# A minibinder against a bacterial four helix bundle protein

The binder covers a mostly helical surface of its target, a bacterial four helix bundle protein. One side offers the start of a helix with an acidic side chain, and the other is a helix rich in arginine and lysine that runs out into a loop. The 80-residue minibinder lays two helices across this surface.

Target sequence: MEMRLEELEVYQEAMRIGEVVWGIVAKWDFFAKDTVGKQWVRAADSMAANLSEGFGRFHHKENKQYGYYSRGSLFEAKTWLNKAHHRSLIEKEAFQELSSALDTLGRRLNAYIKSIGPTTVRVKESGPEWDTNDATKAQMTNDQ

Starting binder: NDDEDEELVDKIVAELDDILNDIIVVAPRESPPDGFASDVRELALEAFDDIIADFPGLSPETVAEIKRRFLAIIRRKLSQ

In silico complex, binder last:
């Protein structure tokens, strides 16, 4: 079976969210675009970009590592979404929809990352990957 | 509220279905012949457990209904 990047639901959703973020930021005034907007667009687009980079790798460990980078970009995108909300740059409904979409994407991304590589060798990772604690950065750097 | 519960169930099942599709795309093809299907089921059920944990307000009856629908989806997609 030939695998294609465009067939991945997680990639399609990351691409869609990136376009939604672009559309919101494109309407902002210059100061908001040049500060929050730049950071948010970069983080949101990096979710799909990192998946694409990992998907092109021959080795499962490298692919999985880019999955973790995509997850890092997701957390950063959530941070900028929250800042945009607190700075009144986004409507309540759009904030709620994007928050939900990013949570759903996070669950999909977690399942995708777990599916990369051999399943007959159980790899017991420290802690839950979607724990609300922000200690996951240290775990990602030690994954062998 | 039955309508709100039904809408949430549909959304969670759709999320699980999308996850299953990605699992099928990237899960390794291994020997013996039935290893792929077994591995996909295991990964899918792990994803189910993880997602249900994010919705602690769901009743046991609702969780059972979501699981029943997801198991039917898994069975359908892996029987081909």
């Amino acid at each position: 079976m030939e695998m294609r990047l465009e067939e991945l639901e997680v990639y399609q959703e990351a691409m869609r969210i990136g376009e939604v973020v672009w559309g919101i930021v494109a309407k902002w005034d210059f100061f908001a675009k040049d500060t929050v907007g730049k950071q948010w667009v970069r983080a949101a687009d990096s979710m799909a970009a990192n998946l694409s980079e990992g998907f092109g790798r021959f080795h499962h460990k490298e692919n999985k590592q880019y999955g973790y980078y995509s997850r890092g970009s997701l957390f950063e995108a959530k941070t900028w979404l929250n800042k945009a909300h607190h700075r009144s740059l986004i409507e309540k409904e759009a904030f709620q929809e994007l928050s939900s979409a990013l949570d759903t994407l996070g669950r999909r991304l977690n399942a995708y990352i777990k599916s990369i590589g051999p399943t007959t060798v159980r790899v017991k990772e420290s802690g839950p990957e979607w724990d609300t604690n922000d200690a996951t950065k240290a775990q990602m750097t030690n994954d062998q | 509220n039955d309508d709100e519960d039904e809408e949430l169930v549909d959304k969670i099942v759709a999320e699980l279905d999308d996850i299953l599709n990605d699992i099928i795309v990237v899960a390794p093809r291994e020997s013996p012949p039935d290893g792929f299907a077994s591995d996909v089921r295991e990964l899918a059920l792990e994803a189910f457990d993880d997602i249900i944990a994010d919705f602690p307000g769901l009743s046991p009856e609702t969780v059972a209904e979501i699981k029943r629908r997801f198991l039917a989806i898994i069975r359908r997609k892996l029987s081909q």

All structures and binding effects here come from computer models of the complex, not from measurements. Each variant is made from the running best, initially the starting binder, and compared with it. Target residues are always identified as such; all others belong to the binder.

## The central contacts

What happens with D22Y? In helix 1, D22 rests against target L8 and E9 and hydrogen bonds to the backbone of target E9 and V10.

Result: The predicted effect is strongly negative, and the binder cannot be placed reliably. Aspartate is well suited to capping the exposed backbone NH groups at the start of a helix, a job the bulky tyrosine probably cannot do.

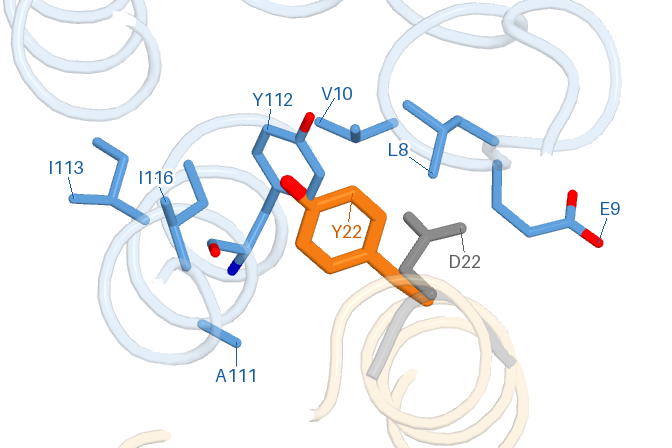
D22Y laid onto the earlier pose near target L8, E9 and V10, with the old side chain gray, the new one orange and target residues blue. Throughout, dashed lines are the polar contacts of just the one model drawn; the text counts only contacts that most of the models share.

How does A47M fare? This alanine in helix 2 only grazes target A111.

Result: The variant is predicted to bind more weakly, and its position on the target is uncertain. There may be too little room here for methionine.

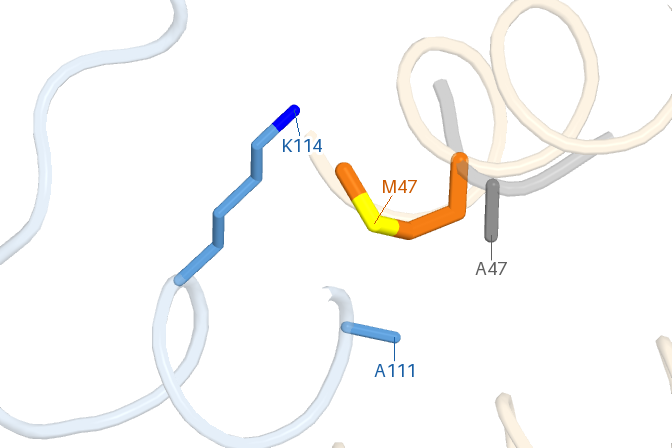
A47M beside target A111 and K114.

What does reversing a charge with E15K do? In helix 1, E15 lies against target T104 and R107, forming a salt bridge with the arginine.

Result: Predicted binding is much weaker, with no dependable model of the complex. The likely cause is that attraction to target R107 turns into repulsion.

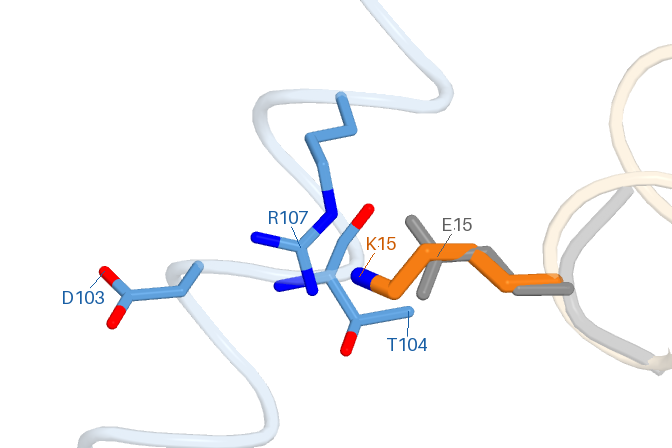
E15K laid onto the earlier pose, with target D103, T104 and R107.

What follows from D22N, which puts an amide in place of the acid? D22 holds the backbone of target E9 and V10 through hydrogen bonds.

Result: The predicted effect is large and negative, and no trustworthy arrangement emerges. Asparagine is about the size of aspartate, so bulk cannot explain both changes at this position. The site appears to need a charged group with two accepting oxygens.

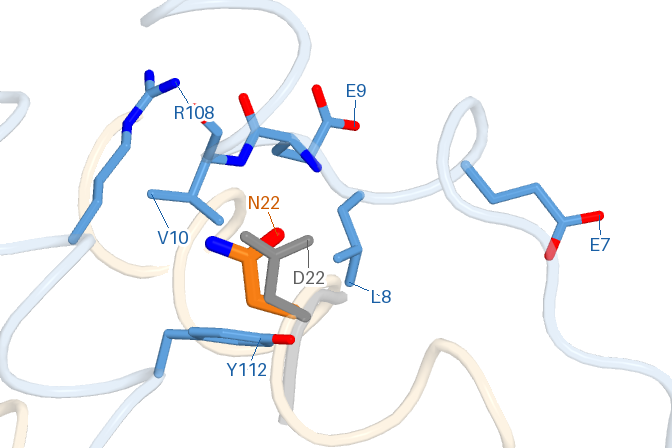
D22N laid onto the earlier pose, with target L8, E9 and V10.

What comes of shortening a side chain with D18A? In helix 1, D18 forms a salt bridge with target R108 and also touches the like-charged target E9.

Result: This variant is predicted to bind far more tightly and becomes the running best. A18 still touches target E9, and N21 gains a hydrogen bond to that glutamate. Relief of the repulsion between acids seems to outweigh the lost salt bridge.

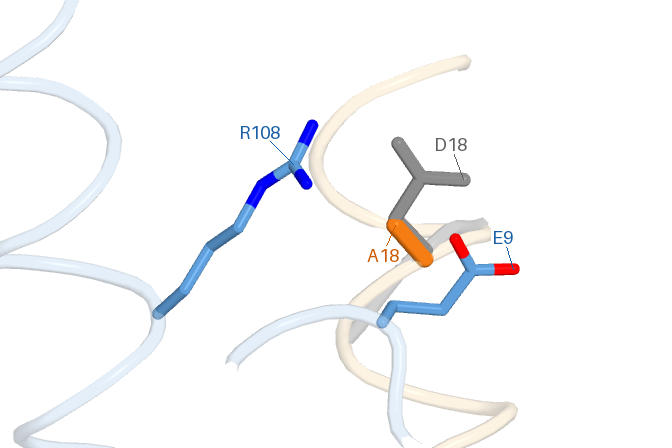
D18A with target E9 and R108.

## Along helix 1

How does A27R affect the complex? Near the end of helix 1, A27 makes only faint contact with target S115.

Result: The predicted effect is negative. R27 hydrogen bonds to target T119 and T120 and to the backbone of target S115. Meanwhile, V26 leaves target Y112 and S115 for target T120 and V121. The new loop contacts may not repay the packing lost on the target helix.

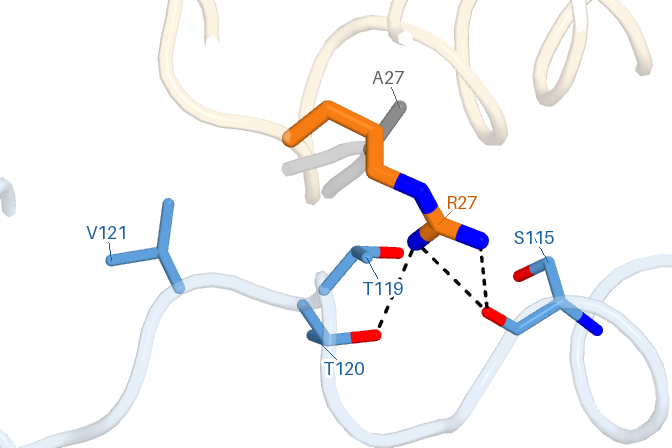
A27R with target S115, T119, T120 and V121.

What does an aromatic ring do in E15W? In the running best, E15 touches target T104 and pairs with target R107.

Result: Binding is predicted to be far weaker. W15 keeps the contact with target T104 but loses the salt bridge. Together with E15K, this suggests that the negative charge is what matters here.

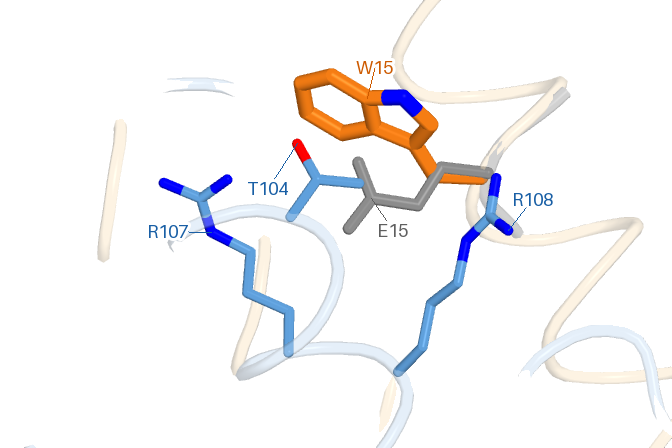
E15W with target T104, R107 and R108.

How does A27N compare? It puts a short polar side chain where alanine brushes target S115.

Result: The variant is predicted to bind more weakly. N27 hydrogen bonds to the backbone of target S115, but V26 loses its contact with that serine. As with arginine, the added bond may come at the neighbor's expense.

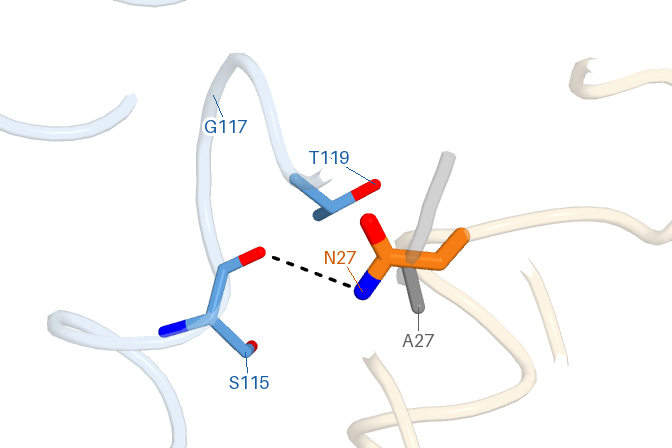
A27N with target S115, G117 and T119.

Does R29M make a difference? At the end of helix 1, R29 has no consistent contact with the target in the running best.

Result: The predicted effect is negative. Methionine finds no lasting partner either, so the contacts do not explain the outcome.

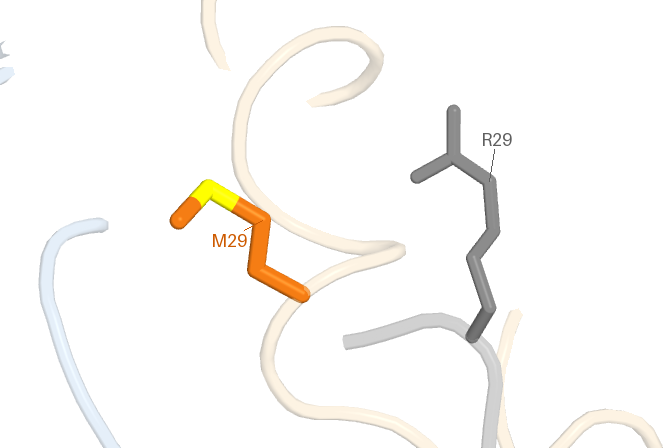
R29M with the old binder laid onto the new pose and no target residue near enough to draw.

What happens when V26A trims a nonpolar side chain? V26 sits against target Y112 and S115.

Result: Predicted binding is essentially unchanged, and valine stays. A26 reaches the same two residues, which may be why the smaller group suffices. Elsewhere, D22 gains contact with target V10, while I51 loses contact with target R107.

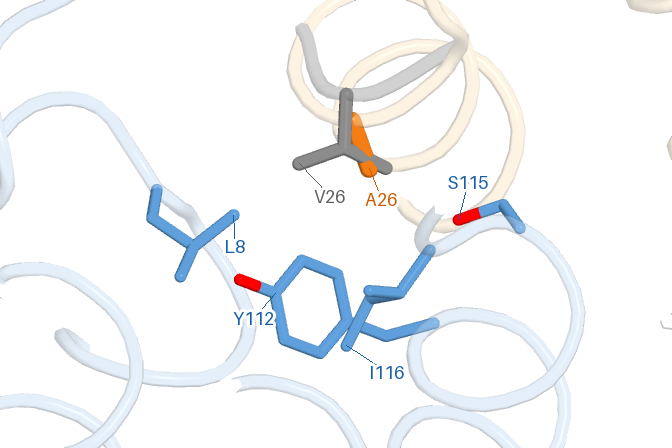
V26A among target L8, Y112, S115 and I116.

What about N21I? The asparagine offers a hydrogen bond to target E9.

Result: The predicted effect is neutral, so the change is not kept. I21 leans on target E9, and D22 picks up contact with target V10. Added packing may roughly balance the missing hydrogen bond.

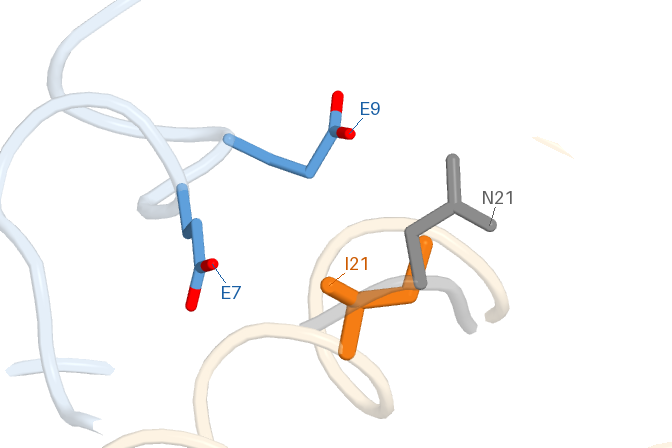
N21I beside target E7 and E9.

## The end of helix 2

How does the binder respond to D54W? D54 forms a salt bridge with target R107.

Result: The variant is predicted to bind about as tightly as the running best, which stays in place. W54 lies against target R107. Aromatic rings often pair well with arginine, so one favorable contact plausibly replaces another.

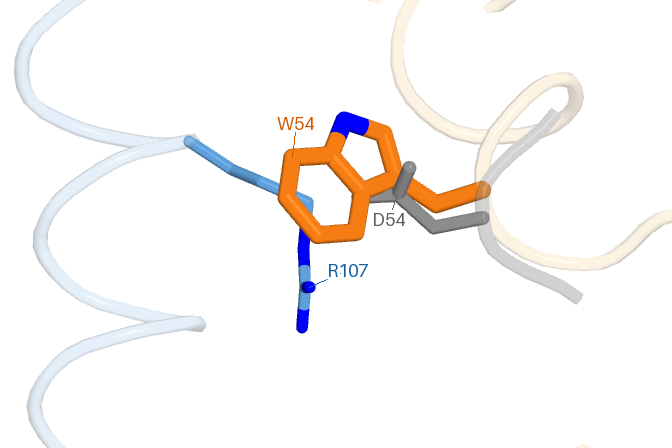
D54W next to target R107.

## Facing the target's loops

What is the effect of P28K? Near the end of helix 1, P28 only skims target G117, P118 and R122.

Result: The predicted effect is positive, making D18A+P28K the running best. The binder shifts, and K28 meets target M3. N21, D22 and V25 gain packing against target E9, V10 and E7 respectively, while A18 parts from target E9. Removing the rigid proline may let the helix settle better, though the lysine's own contact could also contribute.

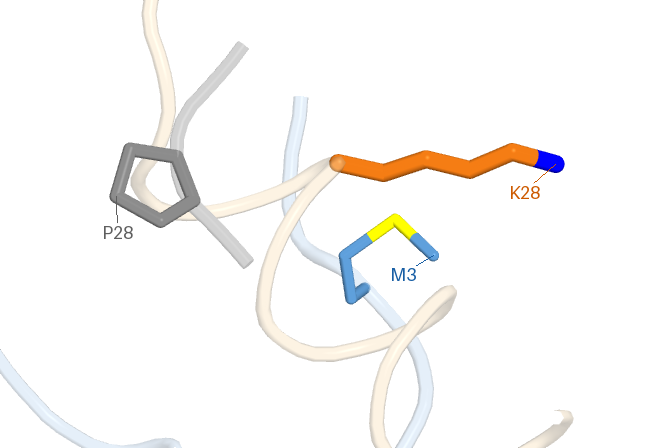
P28K near target M3, with the old binder laid onto the new pose.

What does A27R do with lysine next door? In this running best, A27 has no regular partner on the target.

Result: Tighter binding is predicted, and the change is carried forward. R27 hydrogen bonds to the backbone of target S115 and G117. V26 keeps its contacts and adds target I116, A18 regains target E9, and V25 loses target E7. The same change was unfavorable beside proline, so P28K probably lets arginine reach the loop without dislodging V26.

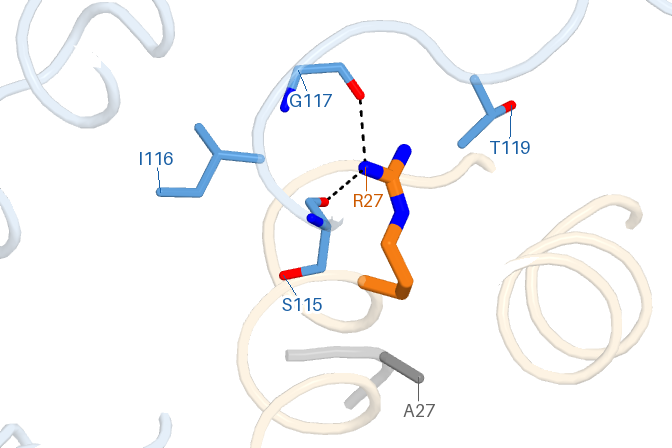
A27R with target S115, I116, G117 and T119.

How does D39L fare? In helix 2, D39 touches and hydrogen bonds to target T119 and forms a salt bridge with target R122.

Result: The variant is predicted to bind more weakly. Leucine makes only glancing contact with target T119, and the loss of both polar interactions is the likely cost.

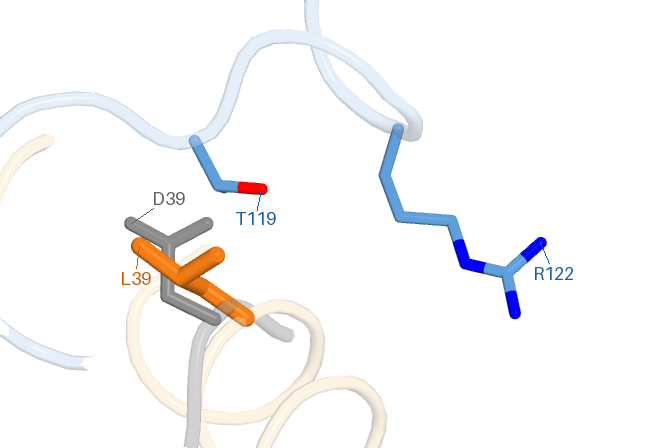
D39L with target T119 and R122.

## Between the target's opposite charges

What does a positive charge do in A18K? A18 rests against target E9.

Result: Predicted binding hardly moves, and alanine is retained. K18 touches target E9 and R108, so attraction to the first may cancel repulsion from the second. Aspartate also faced one like and one opposite charge here, which suggests that the site is less tolerant of an acid than of a base.

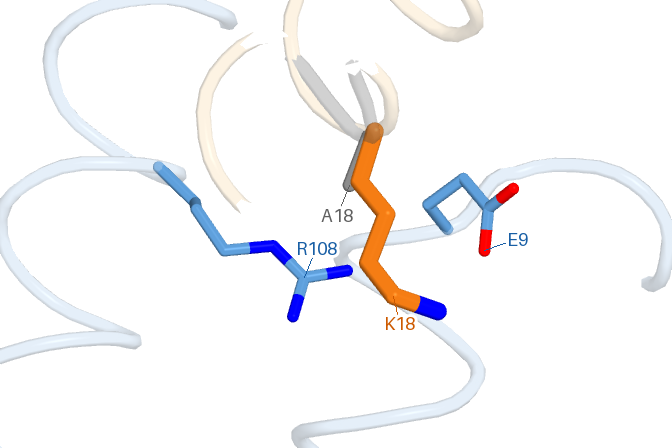
A18K with target E9 and R108.

## The whole interface

The best design overall is D18A+A27R+P28K. It is predicted to bind far more tightly than the starting binder, and its interface is modelled with confidence.

Final binder: NDDEDEELVDKIVAELDAILNDIIVVRKRESPPDGFASDVRELALEAFDDIIADFPGLSPETVAEIKRRFLAIIRRKLSQ

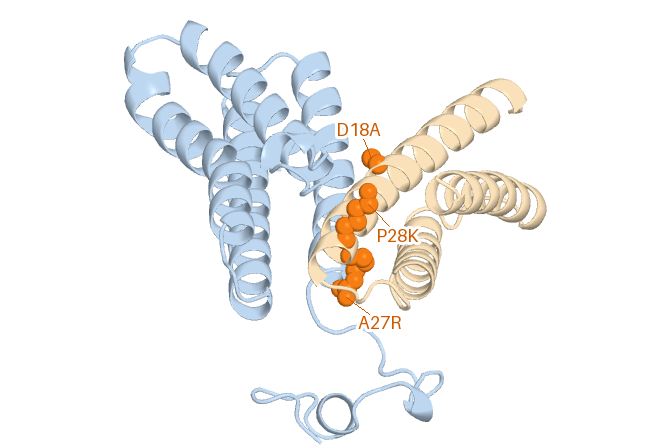
The final complex, with the target pale blue, the binder pale orange and the side chains of D18A+A27R+P28K as orange spheres.

The predictions favor acids at three binder positions: D22 for the backbone of target E9 and V10, E15 for target R107, and D39 for target T119 and R122. Nonpolar I19, V25 and V26 supply packing, with alanine also tolerated at 26. E46 and D50 pair with target K114, although no variant tests them. Positions 21 and 54 each accept a nonpolar alternative.

At position 18, the models prefer alanine or lysine to aspartate. Near the target loop they favor arginine at 27, provided lysine replaces proline at 28. They also favor keeping R29, which in the final complex hydrogen bonds to the backbone of target F55.

The changes to avoid, by these predictions, are removing any of the three key acids, putting a bulky residue such as methionine at 47, and adding hydrogen bonds at 27 that cost V26 its place on the target helix.